Target, toxin Doc: MTLEPRWLTLKGIVTTQVEIIAVSGGASGILDEGALESTLNKPRQLHYYGENVTLCRLAAAYGYGFVQNHCFVDGNKRIALVAAGMFMVLNGTELIAFEAAAATFFLDLAASSDDQETSMQRLADWLANNSTH

Starting antibody Fv, numbered sequentially along each chain: VH: QVQLVESGPGLVQPSQSLSITCTVSGFSLTKYYIHWVRQSPGKGLEWLGVIDFQGNILYNAAFISRLSITKDNSKSQVFFKMNSLQPNDTAVYYCDRNGRRGPGTEYWGQGTLVTVSA VL: DVLMTQSPLSLPVSLGDQASISCRSSQTLRNGFFATYLEWYLQKPGQSPKLLIYKISNRAYGVPDRFSGSGSGTDFTLKISRVEAEDLGVYYCFQSTSLSATFGGGTKLEIK

The two are predicted to dock like this:
Amino acid sequence: MTLEPRWLTLKGIVTTQVEIIAVSGGASGILDEGALESTLNKPRQLHYYGENVTLCRLAAAYGYGFVQNHCFVDGNKRIALVAAGMFMVLNGTELIAFEAAAATFFLDLAASSDDQETSMQRLADWLANNSTH
Amino acid sequence: QVQLVESGPGLVQPSQSLSITCTVSGFSLTKYYIHWVRQSPGKGLEWLGVIDFQGNILYNAAFISRLSITKDNSKSQVFFKMNSLQPNDTAVYYCDRNGRRGPGTEYWGQGTLVTVSA
Amino acid sequence: DVLMTQSPLSLPVSLGDQASISCRSSQTLRNGFFATYLEWYLQKPGQSPKLLIYKISNRAYGVPDRFSGSGSGTDFTLKISRVEAEDLGVYYCFQSTSLSATFGGGTKLEIK
Repeated sequence: MTLEPRWLTLKGIVTTQVEIIAVSGGASGILDEGALESTLNKPRQLHYYGENVTLCRLAAAYGYGFVQNHCFVDGNKRIALVAAGMFMVLNGTELIAFEAAAATFFLDLAASSDDQETSMQRLADWLANNSTH
Repeated sequence: QVQLVESGPGLVQPSQSLSITCTVSGFSLTKYYIHWVRQSPGKGLEWLGVIDFQGNILYNAAFISRLSITKDNSKSQVFFKMNSLQPNDTAVYYCDRNGRRGPGTEYWGQGTLVTVSA
Repeated sequence: DVLMTQSPLSLPVSLGDQASISCRSSQTLRNGFFATYLEWYLQKPGQSPKLLIYKISNRAYGVPDRFSGSGSGTDFTLKISRVEAEDLGVYYCFQSTSLSATFGGGTKLEIK
């Protein structure tokens, strides 16, 4: 780790949830503000206190956190995909997966009984394999 | 030296199954998606489906009930099987490595003609 | 599914003319926040298709700058500023989204 990543913001992610709900339906709004702040902070913690944490691993921390932590009333799985992808684009990579394949992957991730570390690594590997860099 | 080669039966009888093997070289199936596309004589291109590097599949909805795509990474082969062929399934069948990874990463096989007897 | 409608189906030209080919999708092309995967292919007789344009407006490796792509939403255009003999053939637009992928019906670029 040598460069400070560009981080997702609270405003950015809340705005994104509203946009997702406008397209897909459901209820907008934050279900758990503490979970949302914790989820947004986890990648920073990994960056500062982890060893050799890759950009994809940081993106996976956003994605996994939003899958698991139920930050919003609705749209949590979709926000998980979007958050991971936004972070990668912000930091100079491009995700190239079909959206249907990404959606399936996140549904399987949400339904998995794997522990947190295994799930985050699966997501990090998937993100790396589906990026241009 | 990237290459994709389709191998199929040439002639198929109505109501029978079609099996085509796409053999790839110069790259790993663990790193690239493979699309299947066909083209009926004198007509346009038709996308049939895609298999990703982890084995997940998306099918064209019109074909999902009779199409199966699988692969064997260790043999560098992708397998295409379509059931219940009819004369309007006569086409050149292609496998294709998509170019989403960047400029110069898109490659097509030369295609294999499959004729379904009338 | 997303339907892709190309026009015209046949485009007769003289060498040196400008050509314009249209592709229209049945719904706004959306692949999330990454990119819009709208591509243009050229297929010459007896050959496999070859990629010309990816992500609406980016030329693939080795494609001359007389080819340009543009568009957004449901409407996309391929332009050739000066048609050369090597440009003749059938042009296809292609979209890929979260549901499936679809080719347009094709436009044959041919000499008058």

All structures and binding changes described here were computed by structure prediction, not measured.

## Design 1: VH R100→Y, VL F33→Y and VL L99→R

Engineered together into the starting Fv, VH R100→Y, VL F33→Y and VL L99→R greatly tightened predicted binding. VL F33 had rested against target L81, V82, G85 and M86. In a shifted pose, the tyrosine traded M86 for V89 and L95 and formed a backbone-to-backbone hydrogen bond with L95. VL L99 had only grazed target A100, whereas the arginine formed a salt bridge with target E99. VH R100 had engaged target I96, A97 and F98, but its replacement found no stable partner.

The new hydrophobic and charge pairings plausibly helped, although no single replacement could be credited. This design became the template, the best so far and the basis for further changes.

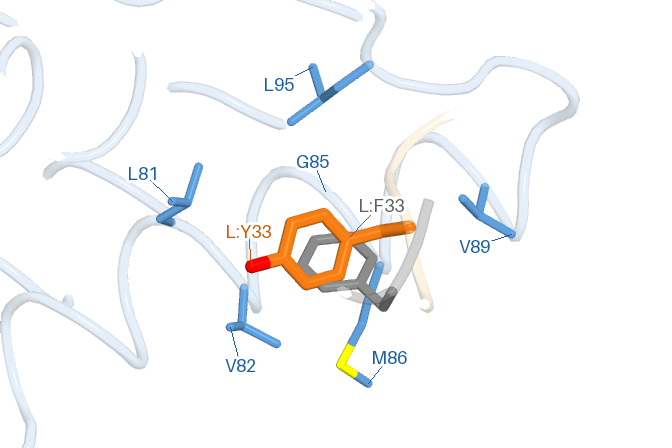
VL F33→Y among target L81, V82, G85, M86, V89 and L95, with the old side chain gray, the new one orange and target residues blue. In every panel, a dashed line is a polar contact in that particular model; the discussion ignores those that don't recur across predictions.

## Design 2: VL N31→R

The predicted affinity of the VL N31→R variant came out ahead of the template's. The asparagine had lightly touched target E99, and the arginine held no persistent contact, while VH R101 gained a hydrogen bond to the backbone of target N129. A positive charge near acidic E99 may have been favorable, but the contacts did not establish this. The variant became the template.

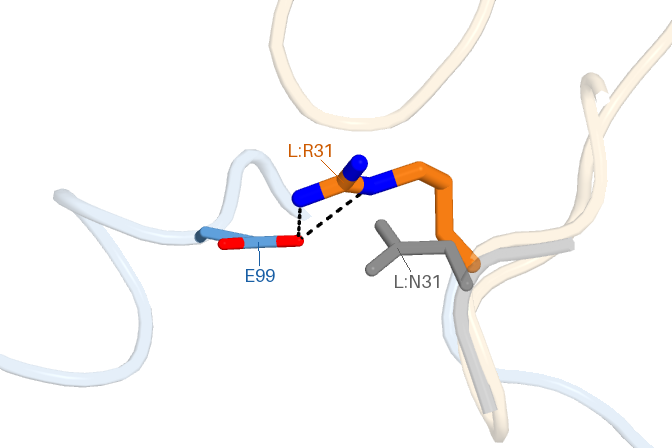
VL N31→R beside target E99.

## Design 3: VL F34→K

When VL F34→K was introduced, the modelled complex was far weaker. The phenylalanine had lain against target L95, A97, E99 and A102, and the lysine variant could not be placed reliably. A flexible, charged side chain was probably a poor substitute for a ring on this largely nonpolar patch, despite the nearby glutamate. The template was retained.

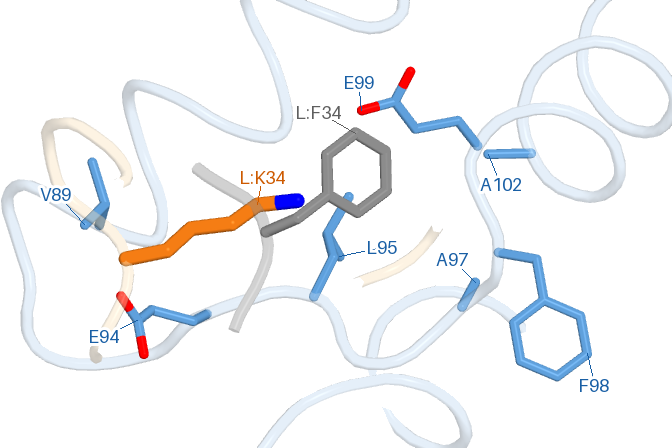
VL F34→K, overlaid on the template's pose, with target L95, A97, E99 and A102.

## Design 4: VL F34→N

Built into the template, VL F34→N greatly loosened predicted binding. The small, polar asparagine maintained none of the ring's contacts. Neighboring VL Y33 also lost target G85 and V89 and its backbone hydrogen bond with target L95, suggesting that F34 helped to seat this part of CDR-L1. The replacement was dropped.

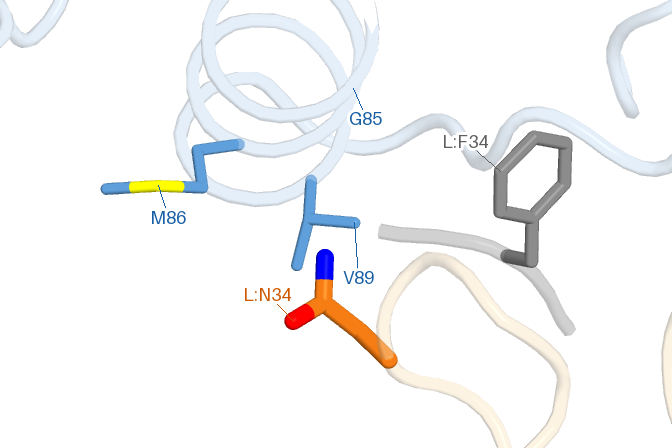
VL F34→N near target G85, M86 and V89, with the template overlaid on the new pose.

## Design 5: VH F53→I

Set against the template, the VH F53→I variant came out about even in computed affinity. The phenylalanine had contacted target I96 and N130, whereas the isoleucine only brushed N129. Elsewhere, VL Y33 gained target M86 and VL F34 lost target A102. The ring at VH 53 therefore appeared dispensable, but without a gain the template stayed unchanged.

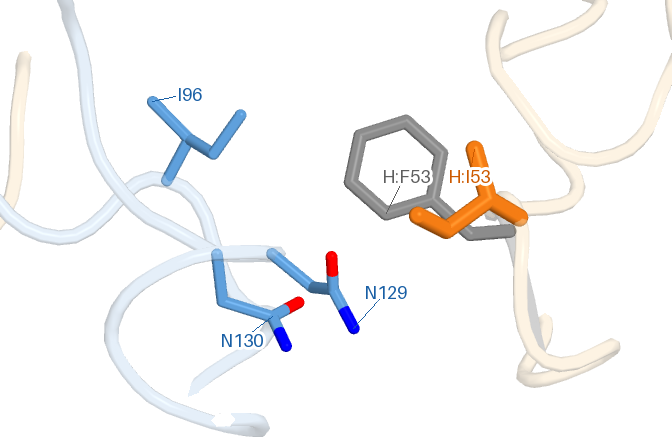
VH F53→I with target I96, N129 and N130.

## Design 6: VH R101→H

With VH R101→H in place, the predicted complex was weaker. The arginine had hydrogen-bonded to the backbone of target N129, and the histidine made no lasting contact, probably because it lacked the reach. VL Y33 picked up target M86, which evidently did not compensate. The arginine was kept.

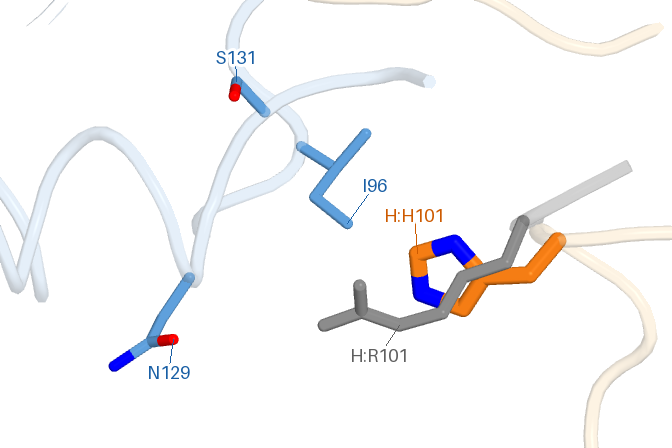
VH R101→H with target I96, N129 and S131.

## Design 7: VH D52→S

Introducing VH D52→S sharply reduced predicted binding. The aspartate had sat against target F98, and the serine variant had no well-defined binding mode. That contact alone hardly explained so large a loss, and the carboxylate may also have supported the shape of CDR-H2. The template was retained.

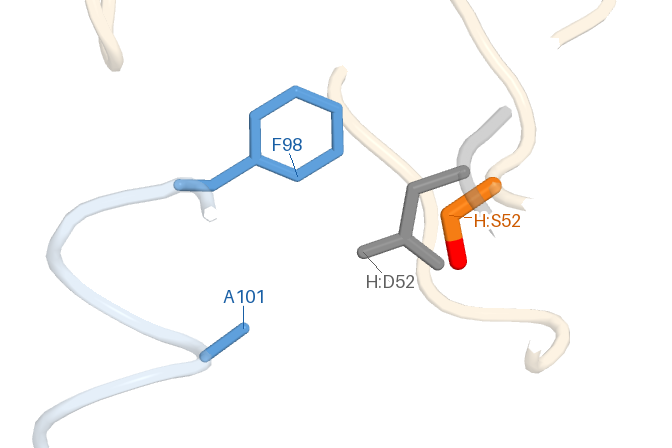
VH D52→S, superimposed on the template's pose, with target F98 and A101.

## Design 8: VH Y33→Q, VL Y33→F and VL R99→Y

The variant combining VH Y33→Q, VL Y33→F and VL R99→Y came out far behind the template in predicted affinity. No dependable pose emerged. In the template, VH Y33 had contacted target F98 and hydrogen-bonded to the I96 backbone, VL Y33 had covered the target helix from L81 to V89, and VL R99 had paired with target E99. The replacements removed a ring, a hydroxyl and a positive charge, respectively, and their effects could not be separated. None was carried forward.

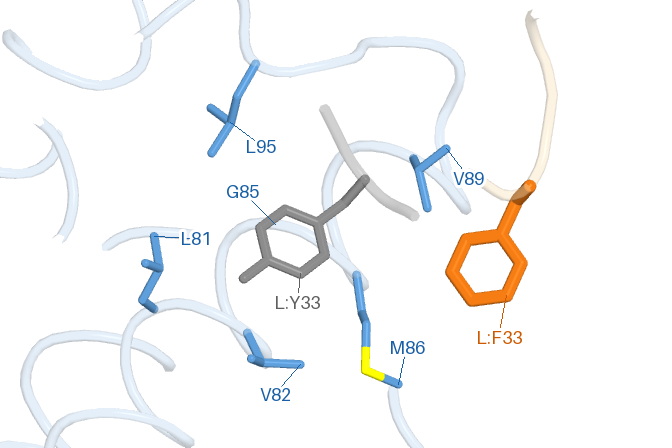
VL Y33→F, overlaid on the template's pose, with target L81, V82, G85, M86, V89 and L95.

## Design 9: VH Q54→W

When VH Q54→W was introduced, the computed complex was much weaker. The glutamine had only skimmed target W126 and N130, yet the tryptophan variant could not be positioned with confidence. Since there was little contact to lose, poor accommodation of the bulky indole seemed the likelier cause. The replacement was discarded.

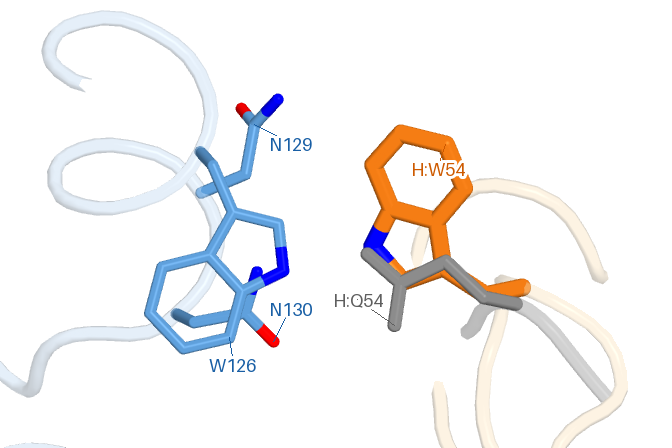
VH Q54→W, placed on the template's pose, with target W126, N129 and N130.

## Design 10: VL Y33→G

Engineered into the template, VL Y33→G loosened predicted binding. Glycine preserved the backbone hydrogen bond with target L95 but gave up the packing against L81, V82, G85, V89 and L95, suggesting that coverage of this hydrophobic surface mattered. VL F34 gained target L81, while VL R31 came close to target R78, a potentially repulsive pairing. The tyrosine was kept.

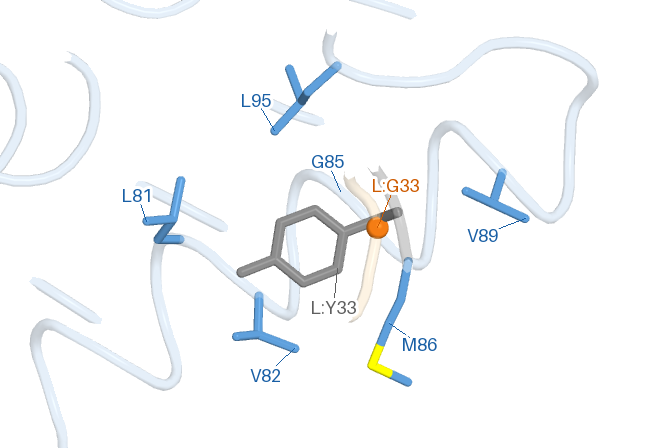
VL Y33→G with target L81, V82, G85, M86, V89 and L95.

## Design 11: VL F34→L

The modelled affinity of the VL F34→L variant fell far behind the template's. Leucine still reached target L95 and E99 but not A97 or A102. VL Y33 lost target V89 and L95, including the backbone hydrogen bond, although VL Y37 gained a hydrogen bond to target E94. Hydrophobicity alone thus seemed insufficient at VL 34, where the size and flatness of the ring probably mattered. The template was unchanged.

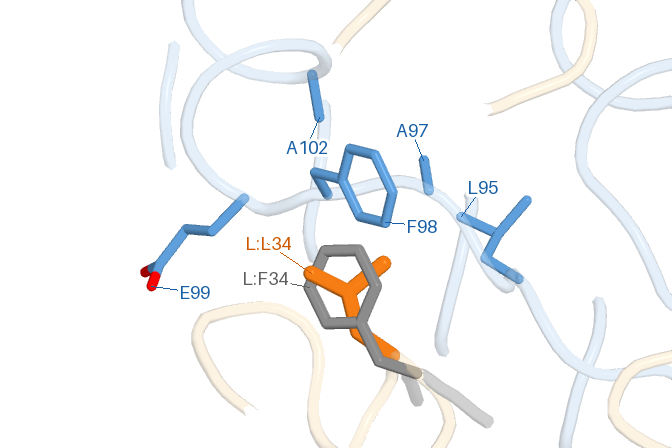
VL F34→L with target L95, A97, F98, E99 and A102.

## Design 12: VH Q54→E

With VH Q54→E introduced, the predicted complex was tighter. Like the glutamine, the glutamate made only glancing contact with target W126 and N130, so the contacts did not explain the gain. Unlike tryptophan, it preserved the original size, and its charge may have acted at longer range or on the binder's own loop. This design became the template.

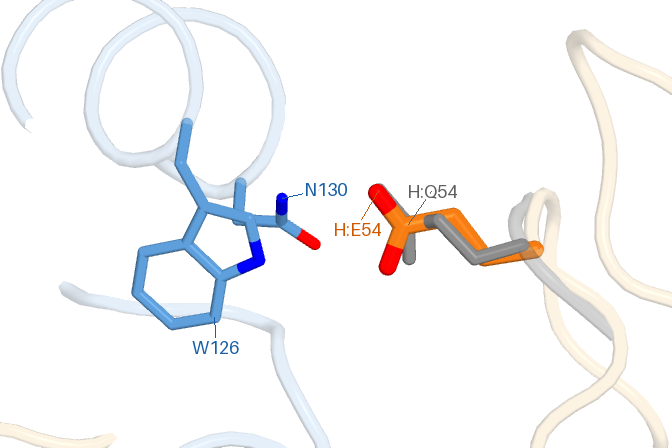
VH Q54→E beside target W126 and N130.

## Design 13: VH I57→T, VL A35→Q and VL Y37→H

Together, VH I57→T, VL A35→Q and VL Y37→H greatly weakened predicted binding. VH 57 lost a marginal contact with target F98. VL Q35 stayed against target E94 but lacked the alanine's backbone hydrogen bond with L95, and VL H37 exchanged light contacts with target I96 and T132 for packing and a hydrogen bond with E94.

A salt bridge that VL R31 made with target E99 in the current template also disappeared, as did contacts of VH F53 with target I96 and VL Y33 with target V89. CDR-L1 may have been unseated, though the responsible replacement could not be identified from this design. All three were dropped.

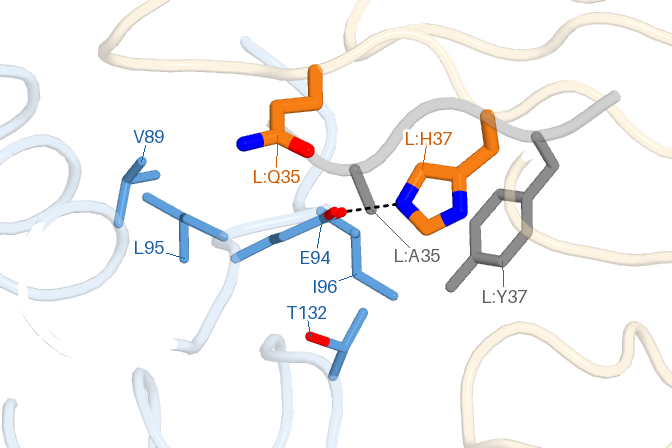
VL A35→Q and VL Y37→H with target V89, E94, L95, I96 and T132.

## Design 14: VH N56→D, VL F34→Y and VL R99→S

The variant carrying VH N56→D, VL F34→Y and VL R99→S came out far behind in computed affinity. Its placement on the target was uncertain. Relative to the template, it put a charge where VH N56 had met target F98 and A101, added a hydroxyl to the ring lying on target L95, A97 and A102, and removed the VL R99 salt bridge to target E99. Any of these could have contributed, and the template was retained.

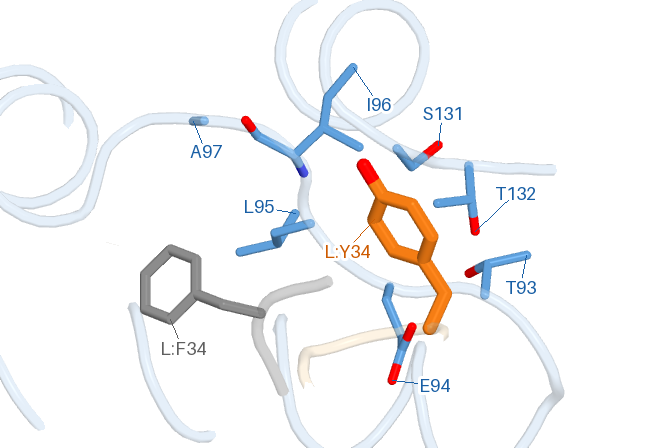
VL F34→Y, overlaid on the template's pose, with target T93 to A97, S131 and T132.

## Design 15: VL Y37→H

When VL Y37→H was introduced alone, the modelled complex was far weaker. The tyrosine's faint contacts with target I96 and T132 vanished, while VH F53 gained target N130. These small changes did not account for the loss, so the tyrosine may have supported the surrounding loops. This replacement could have sufficed to impair design 13, although that did not clear the other two. It was not kept.

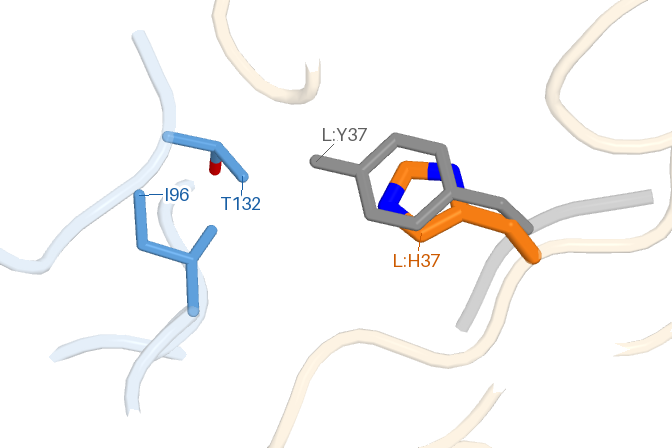
VL Y37→H with target I96 and T132.

## Design 16: VH D52→N

Built into the template, VH D52→N greatly loosened predicted binding. The aspartate had adjoined target F98, and the variant yielded no reliable pose. Because asparagine is nearly the same size, this result and the serine variant together pointed to a need for the negative charge, perhaps within the binder itself. The template was retained.

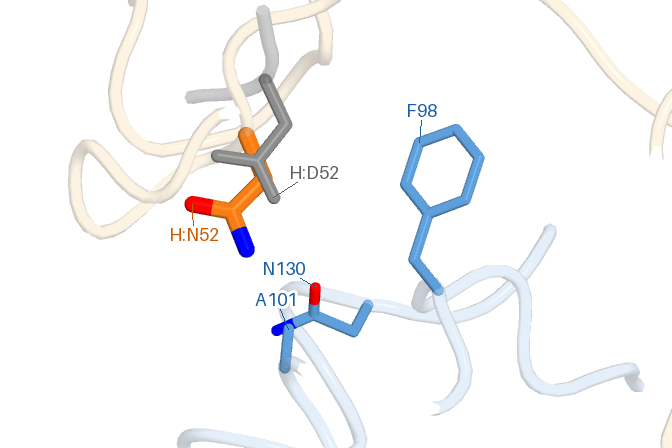
VH D52→N with target F98, A101 and N130.

## Final design and interface preferences

Design 12 was the best overall, carrying VH Q54→E and R100→Y with VL N31→R, F33→Y and L99→R. Its predicted binding was far stronger than that of the starting Fv, and its interface was modelled with moderate confidence.

Final sequence: VH: QVQLVESGPGLVQPSQSLSITCTVSGFSLTKYYIHWVRQSPGKGLEWLGVIDFEGNILYNAAFISRLSITKDNSKSQVFFKMNSLQPNDTAVYYCDRNGYRGPGTEYWGQGTLVTVSA VL: DVLMTQSPLSLPVSLGDQASISCRSSQTLRRGYFATYLEWYLQKPGQSPKLLIYKISNRAYGVPDRFSGSGSGTDFTLKISRVEAEDLGVYYCFQSTSRSATFGGGTKLEIK

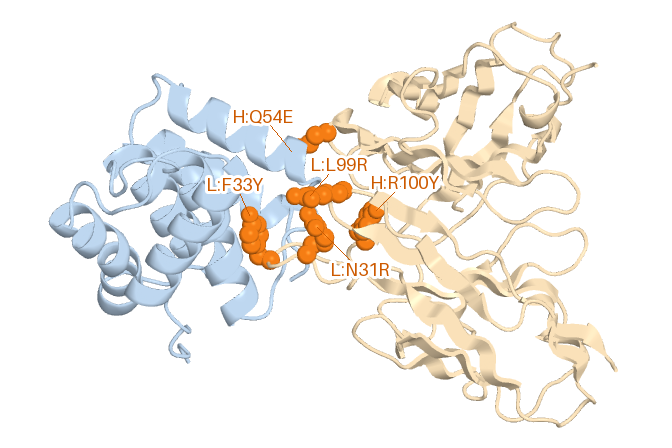
The final complex, with the target pale blue, the binder pale orange and side chains that differ from the start as orange spheres.

The predictions favored aromatic CDR-L1 residues on the target's hydrophobic surface: tyrosine at VL 33 against the L81 to V89 helix, and phenylalanine at VL 34 against L95, A97 and A102. The backbones of VL Y33 and A35 paired with target L95. The best design also met target E99 with arginines at VL 31 and 99, surrounded target F98 with VH Y33, V50, D52, N56 and L58, and reached the target N129 backbone with the long side chain of VH R101.

Aspartate at VH 52, glutamate at VH 54 and tyrosine at VL 37 were preferred despite modest direct contact, whereas VH 53 tolerated isoleucine. The predictions disfavored lysine, asparagine or leucine at VL 34, glycine at VL 33, serine or asparagine at VH 52, tryptophan at VH 54, and histidine at VL 37 or VH 101.